Nanobody design against a STAS/SEC14 domain-containing protein

The target is a STAS/SEC14 domain-containing protein from Burkholderiales.

Target sequence: MNEQVWVECVGDLIVARMRGTVSAQVLQDCQERVVTLARDSGRERVLYDALEMDPPSVDLTFEQRKLDAALGGLRLRRAIVVPNSRLAYLARLAFGEGEYRVFYSDMVAAVKWLSGSLPGV

Starting nanobody binder, numbered sequentially along the chain: QVQLQESGGGLVQPGGSLRLSCAASGSILLILQSGWYRQAPGKQREQVATISFTGITNYADSVKGRFTISRDNAKNTVYLQMNSLKPEDTAVYYCNARAFSLSGRIRTSWGQGTQVTVSS

In silico complex, binder last:
Amino acid sequence: MNEQVWVECVGDLIVARMRGTVSAQVLQDCQERVVTLARDSGRERVLYDALEMDPPSVDLTFEQRKLDAALGGLRLRRAIVVPNSRLAYLARLAFGEGEYRVFYSDMVAAVKWLSGSLPGV
Amino acid sequence: QVQLQESGGGLVQPGGSLRLSCAASGSILLILQSGWYRQAPGKQREQVATISFTGITNYADSVKGRFTISRDNAKNTVYLQMNSLKPEDTAVYYCNARAFSLSGRIRTSWGQGTQVTVSS
Repeated sequence: MNEQVWVECVGDLIVARMRGTVSAQVLQDCQERVVTLARDSGRERVLYDALEMDPPSVDLTFEQRKLDAALGGLRLRRAIVVPNSRLAYLARLAFGEGEYRVFYSDMVAAVKWLSGSLPGV
Repeated sequence: QVQLQESGGGLVQPGGSLRLSCAASGSILLILQSGWYRQAPGKQREQVATISFTGITNYADSVKGRFTISRDNAKNTVYLQMNSLKPEDTAVYYCNARAFSLSGRIRTSWGQGTQVTVSS
């Protein structure tokens, strides 16, 4: 088992935590687990915790962008929490469309933003 | 470490009311979910009510319409208003919380419990 990815439901959130240097397979595994939990539980809010993640390559950020685009009709609000400005820039490449927001080391702000009303009601 | 302190238990007659409180303290970044559970003698601990960070509540069927969970996020305190109490509500009531600690990890914490006794 690779201890680089943890995905679980907590309250109304799906929490996905990544750490270290991740491969494309780890990204795919993470995304599949997020989608499965969202479909099975009906949760619409995802917290991606990248505080301990090493900066991915540009190729990997585009791989995540493809995975994010292939949500299969799920409408997910996603907060991405990153440790520094380099990872913030890369996260914006990886999540360029839909409802998402990048937070610089601010877990409280991320969860508060996730708690707001979902648009499109 | 997150520490939980229950209060508000006691002895009450059938049909009476009690309000339980659960105050959280310690190294807390954010509480994501809170809940109340109970355990009667000789029985397994059961979920009574939960409340999410967005305010979504869930209740056991046996308490729906009689119990109300609520919270005050500024005080990190969760409440259980128990109305129309019945002898079968007699139990030790425990609160729990799932929270981000200051280390950034999600941890589950339990209180020590508070006794609720409903008897004539």

All structures and outcomes here are computed, and none rests on a measurement.

1. The change is Thr54Ser in the binder's CDR2. The starting design has no reliable pose, so Thr54 has no known contacts. Against the start, predicted binding gives a large advantage to the variant, which becomes the best design so far. Ser54 hydrogen-bonds to target Asp12 and rests against target Ser115. Serine keeps threonine's hydroxyl without its methyl branch, which probably suits a tight, polar spot.

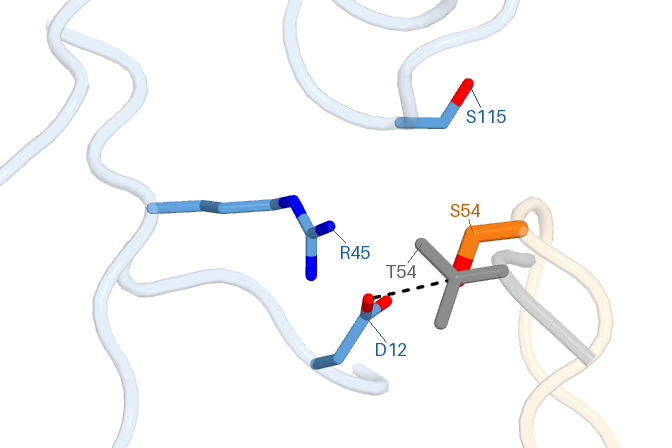
Thr54Ser near target Asp12, Arg45 and Ser115, with the old side chain gray, the new one orange and target residues blue. Each close-up shows one of several predicted models, with close polar atoms joined by dashes; some don't hold up in repeat predictions, and the text doesn't count them.

2. Phe100Val shrinks a CDR3 side chain that lies against target Leu47 and Met107. This variant is predicted to bind about as well as the best design so far and is not kept. Val100 touches target Met107 and Val108. Binder Arg105 and Ile106 pick up target Glu52 and Met107, while Phe53, Ser54 and Arg98 each give up a contact. The gains and losses may cancel, with either hydrophobic side chain serving at position 100.

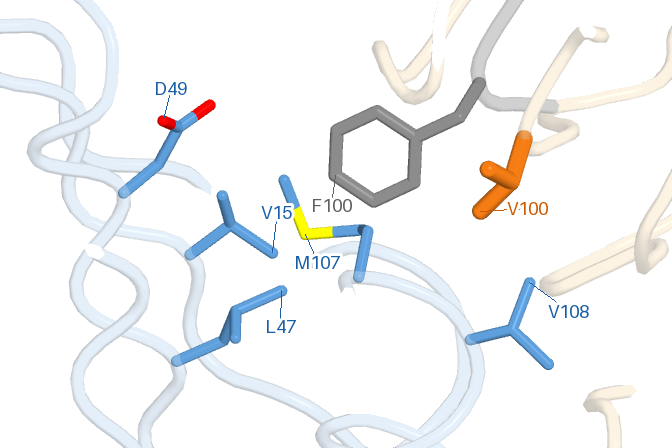
Phe100Val with target Val15, Leu47, Asp49, Met107 and Val108.

3. This design combines Leu32Val and Gln33Leu in CDR1, Ile56Lys in CDR2 and Gly104Trp in CDR3. On the target, Leu32 touches Val10 and Val111, Gln33 touches Gly11, Ile56 touches Asp12, and Gly104 grazes Asp49. The predicted hold on the target is far looser, and the changes are dropped. No reliable pose emerges. Shortening Leu32 or adding a bulky tryptophan could spoil the fit, but no single change can be blamed.

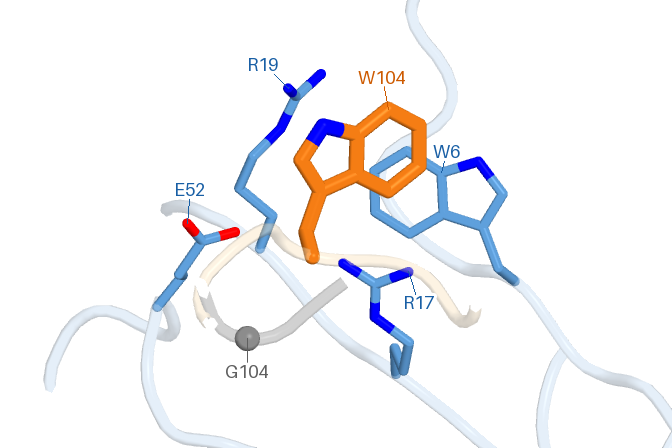
Gly104Trp, laid onto the earlier design's pose, with target Trp6, Arg17, Arg19 and Glu52.

4. The changes are Ser54Val, Ile56Val, Arg98Glu and Arg105Gly. Ser54 and Ile56 both meet target Asp12. In CDR3, Arg98 forms a salt bridge with target Glu8, hydrogen-bonds to the Cys9 backbone and lies on Val10, while Arg105 sits near the like charge of target Arg17. Once these changes are introduced, the predicted interaction weakens greatly, and they are discarded. The binder has no dependable placement. Possible causes include the lost hydroxyl at 54 and an acid at 98 facing target Glu8.

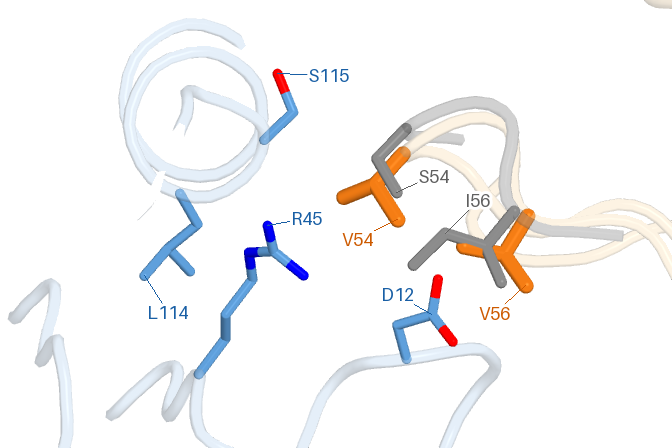
Ser54Val and Ile56Val with target Asp12, Arg45, Leu114 and Ser115.

5. Leu32Trp enlarges the CDR1 residue that rests on target Val10 and Val111. The variant is predicted to bind far worse and is set aside. It yields no trustworthy pose. The space by these two valines probably accommodates a leucine but not a broad, rigid indole ring.

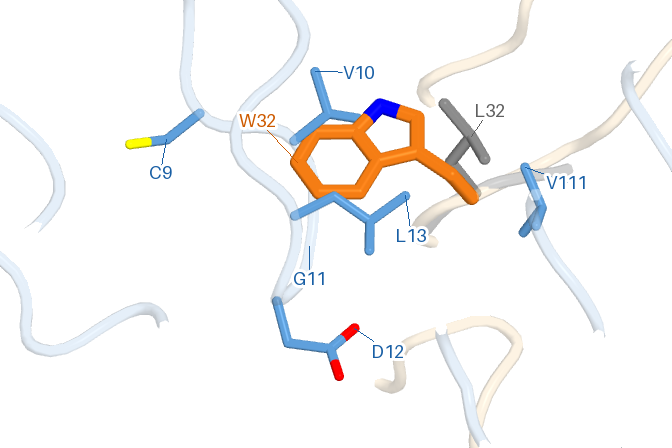
Leu32Trp, laid onto the earlier design's pose, with target Cys9 through Leu13 and Val111.

6. CDR3 receives Phe100Ile, Gly104Glu, Arg105Gln and Ile106Gln. On the target, Phe100 covers Leu47 and Met107, Gly104 brushes Asp49, Arg105 is near Arg17, and Ile106 touches Val15. In predicted binding, the best design so far has a large advantage and stays. The variant finds no settled pose. An acid near target Asp49 and a polar group by Val15 are plausible liabilities, though neither is tested alone.

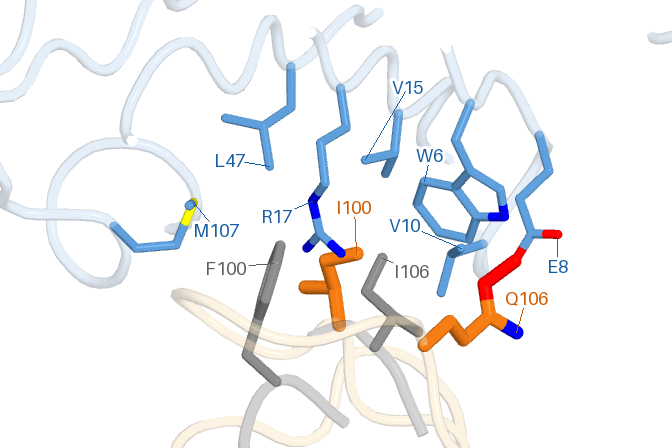
Phe100Ile and Ile106Gln with target Trp6, Glu8, Val10, Val15, Arg17, Leu47 and Met107.

7. Ile106Tyr puts an aromatic residue where the binder touches target Val15. This variant is expected to bind about the same and is not adopted. Tyr106 hydrogen-bonds to target Glu8 and lies along Glu8 and Arg17, and binder Arg105 gains a salt bridge with target Glu52. However, Ser54 leaves target Ser115, and Arg98 loses its bond to the target's Cys9 backbone. The new polar contacts may only compensate for those given up.

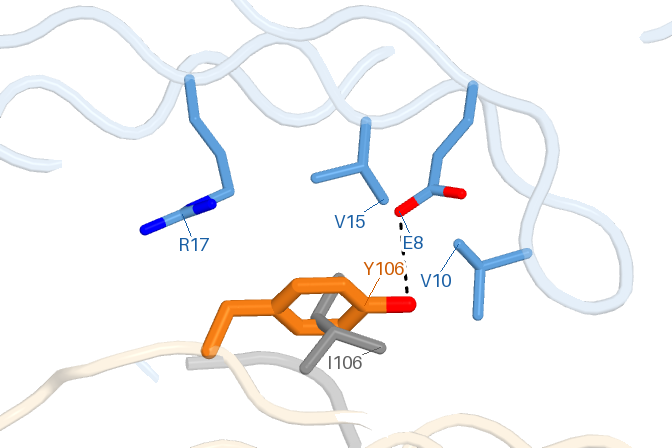
Ile106Tyr with target Glu8, Val10, Val15 and Arg17.

8. Leu30Ile alters a CDR1 residue lying on Val108 and Val111 of a target helix. The modelled hold on the target is tighter, making this the best design so far. Ile30 touches the same two valines, so the contacts do not explain the gain. A side chain that branches nearer the backbone may fit the helix surface more snugly.

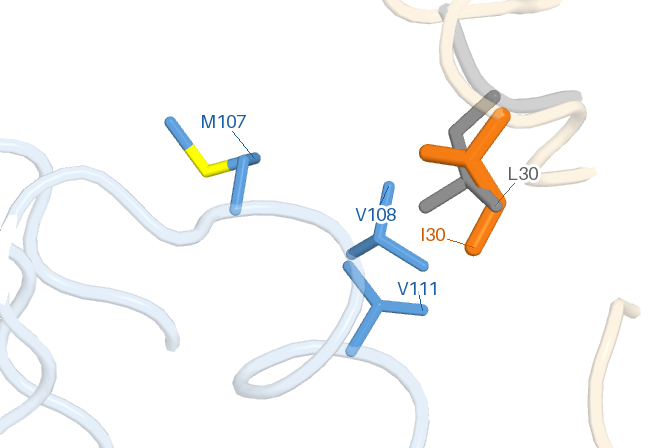
Leu30Ile with target Met107, Val108 and Val111.

9. Ser54Ile replaces the serine that hydrogen-bonds to target Asp12 and touches Ser115. With isoleucine there, the predicted interaction weakens sharply, and serine stays. Ile54 touches both target residues, but bonds to Asp12 through a backbone hydrogen bond and has no hydroxyl to offer. Binder Phe100 gains target Val111, while Phe53 loses Lys112 and Ile56 loses Asp12. As with threonine, a branched side chain probably crowds this spot and unsettles CDR2.

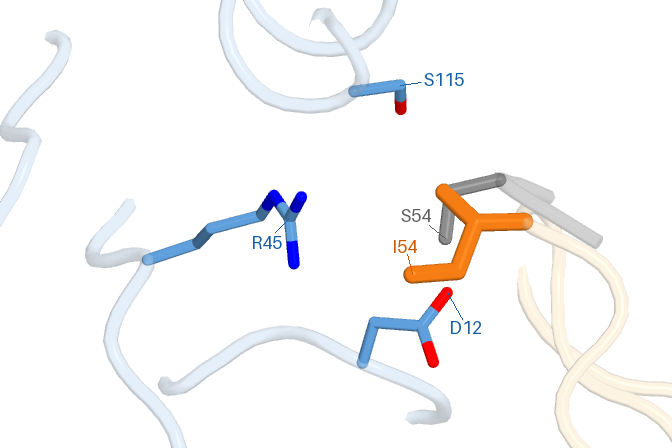
Ser54Ile with target Asp12, Arg45 and Ser115.

10. This design carries Leu32Ser, Phe53Glu, Arg98Met and Gly104Gln. On the target, Leu32 touches Val10 and Val111, CDR2's Phe53 covers Val111, Lys112 and Ser115, Arg98 engages Glu8 through Val10, and Gly104 skims Asp49. The variant is predicted to bind worse and is not kept. It takes a different pose, in which Ser32 and Glu53 only graze target Val111. Met98 lies on target Val10, Leu47 and Val111, and Gln104 hydrogen-bonds to the target's Met107 backbone. These contacts may not repay the lost salt bridge and leucine packing, but the effects cannot be separated.

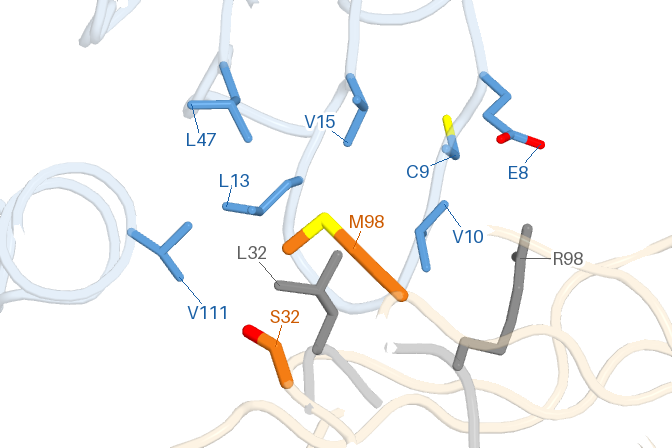
Arg98Met and Leu32Ser with target Glu8, Cys9, Val10, Leu13, Val15, Leu47 and Val111.

11. The changes are Leu29His, Ser52Gly, Arg98Ile and Ile106Val. In CDR1, Leu29 rests on target Met107 and Val108, and in CDR2, Ser52 touches target Gly11 and hydrogen-bonds to Asp12. Arg98 pairs with target Glu8, and Ile106 touches Val15. Predicted binding strongly favors the best design so far, which stays. The variant cannot be placed reliably. Removing the polar groups at both 52 and 98 is a likely cause, though the other changes may contribute.

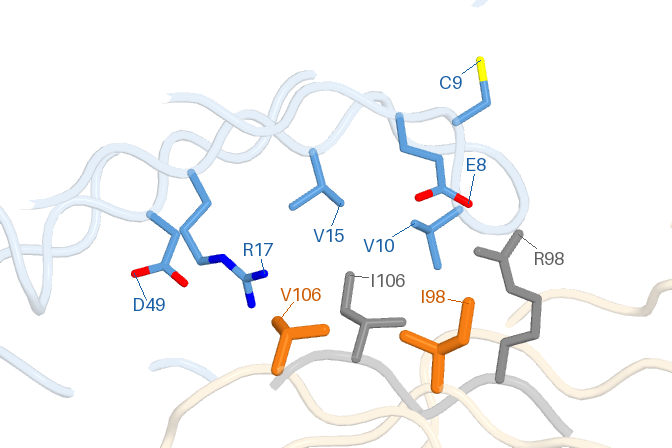
Arg98Ile and Ile106Val with target Glu8, Cys9, Val10, Val15, Arg17 and Asp49.

12. Ile106Leu reshapes the CDR3 side chain that sits on target Val15. This variant is predicted to bind better and becomes the best design so far. Leu106 only brushes target Glu8, Val10 and Val15. Binder Ser54 also loses target Ser115, and Arg98 loses its bond to the target's Cys9 backbone. These contacts do not account for the improvement.

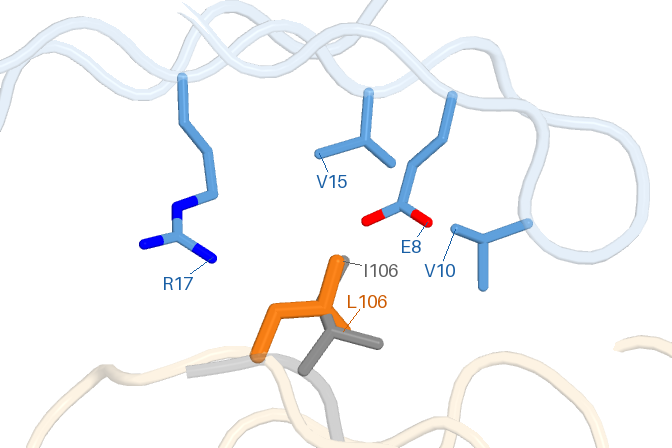
Ile106Leu with target Glu8, Val10, Val15 and Arg17.

13. Leu29Phe comes with Ser52Glu, Phe53Leu and Ile56Leu. On the target, Leu29 touches Met107 and Val108, Ser52 meets Gly11 and Asp12, Phe53 covers Val111, Lys112 and Ser115, and Ile56 touches Asp12. The computed hold is much looser, and none of the changes is kept. No convincing pose results. Glu52 would put an acid where serine hydrogen-bonds to target Asp12, making repulsion a plausible but unisolated cause.

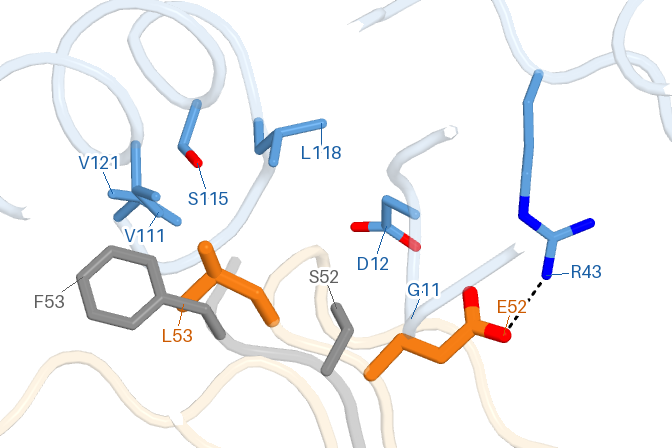
Phe53Leu and Ser52Glu with target Gly11, Asp12, Arg43, Val111, Ser115, Leu118 and Val121.

14. Phe53Glu, on its own, replaces the ring lying over target Val111, Lys112 and Ser115. After this change the predicted interaction stays about level, and phenylalanine is retained. Glu53 still touches target Val111 and Lys112, and adds a salt bridge to Lys112 and a hydrogen bond to Ser115. Glutamate seems long enough to replace the ring's packing with polar bonds of similar worth.

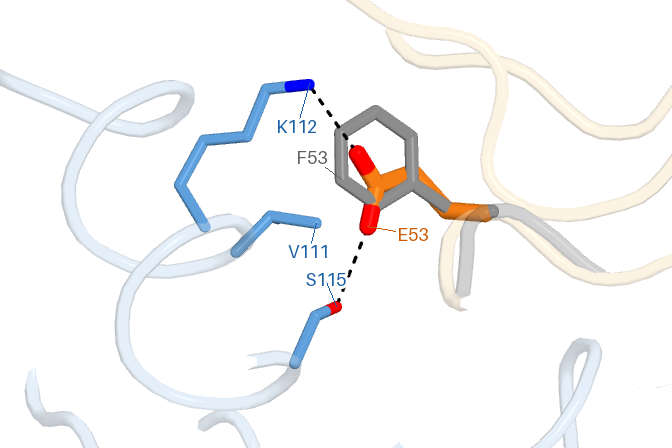
Phe53Glu with target Val111, Lys112 and Ser115.

15. The changes are Leu29Asn, Ile30Val, Gly104Asn and Thr108Ser. On the target, Leu29 touches Met107 and Val108, Ile30 touches Val108 and Val111, and Gly104 grazes Asp49. Binder Thr108, in CDR3, makes no lasting contact. The variant is predicted to bind better and becomes the best design so far. Asn29 keeps only light contact, Val30 retains both valines, and Ser108 stays clear of the target. Asn104 lies against target Leu51 and Met107 and hydrogen-bonds to the Ser105 backbone. This added foothold may help, but the gain belongs to the four changes together.

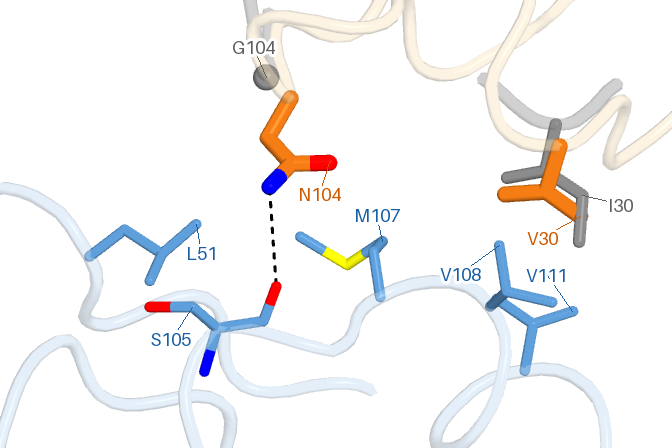
Ile30Val and Gly104Asn with target Leu51, Ser105, Met107, Val108 and Val111.

16. This design has Asn29Asp, Val30Leu, Arg105Tyr and Leu106Ser. On the target, Asn29 brushes Met107 and Val108, Val30 rests on Val108 and Val111, Arg105 pairs with Glu52 close to Arg19, and Leu106 skims Glu8, Val10 and Val15. In predicted binding, the best design so far wins by a wide margin and stays. The variant has no reliable pose. Losing the salt bridge and returning to leucine at 30 could both matter, but the cause is unresolved.

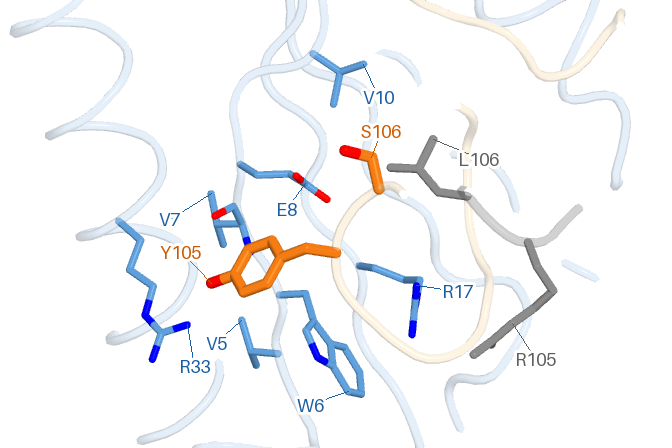
Arg105Tyr and Leu106Ser, laid onto the earlier design's pose, with target Val5 through Glu8, Val10, Arg17 and Arg33.

17. Phe53Asp puts a short acid in place of the ring on target Val111, Lys112 and Ser115. This variant is predicted to bind worse and is dropped. Asp53 touches only target Val111, and binder Asn104 loses its bond to the target's Ser105 backbone. One carbon shorter than glutamate, aspartate probably cannot reach Lys112 and Ser115 to make up for the missing ring.

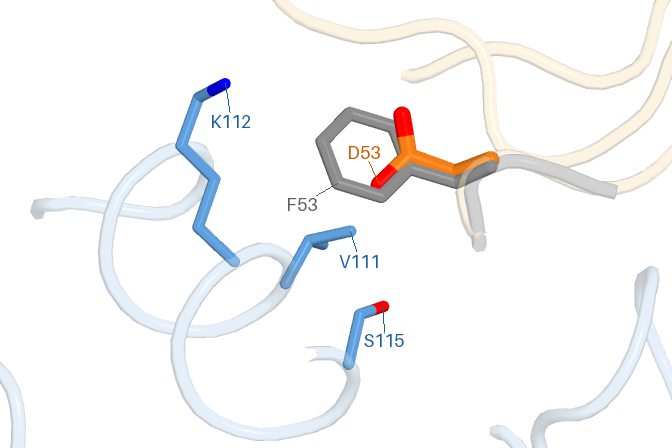
Phe53Asp with target Val111, Lys112 and Ser115.

Design 15 is the best overall, with a confidently modelled interface and far better predicted binding than the start. Relative to the start, it carries Leu29Asn, Leu30Val, Thr54Ser, Gly104Asn, Ile106Leu and Thr108Ser.

Final sequence: QVQLQESGGGLVQPGGSLRLSCAASGSINVILQSGWYRQAPGKQREQVATISFSGITNYADSVKGRFTISRDNAKNTVYLQMNSLKPEDTAVYYCNARAFSLSNRLRSSWGQGTQVTVSS

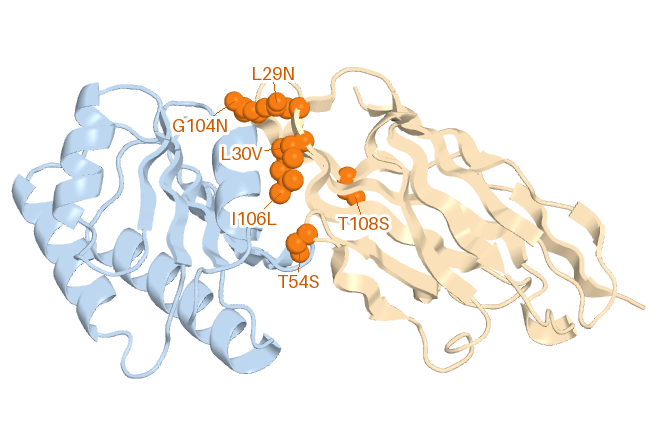
The whole final complex, with the target pale blue, the binder pale orange and side chains that differ from the start as orange spheres.

The predictions favor a binder that covers the target's hydrophobic patch and makes polar bonds around its edge. In CDR1, they favor a compact branched residue at 30 against target Val108 and Val111, and leucine at 32 against Val10 and Val111. In CDR2, the clearest preference is serine at 54, which joins Ser52 in hydrogen-bonding to target Asp12, with Gln33 and Ile56 resting on the same target loop. Position 53 needs reach along the target helix, which phenylalanine or glutamate supplies.

In CDR3, the favored design pairs Arg98 with target Glu8 and Arg105 with target Glu52, and sets Asn104 by the target's Ser105 backbone, although none of these positions is tested alone. Position 100 accepts phenylalanine or valine against target Met107, and leucine is preferred to isoleucine at 106. The predictions argue against tryptophan at binder position 32, threonine or isoleucine at 54 and aspartate at 53, and more tentatively against acids facing target Glu8 or Asp12.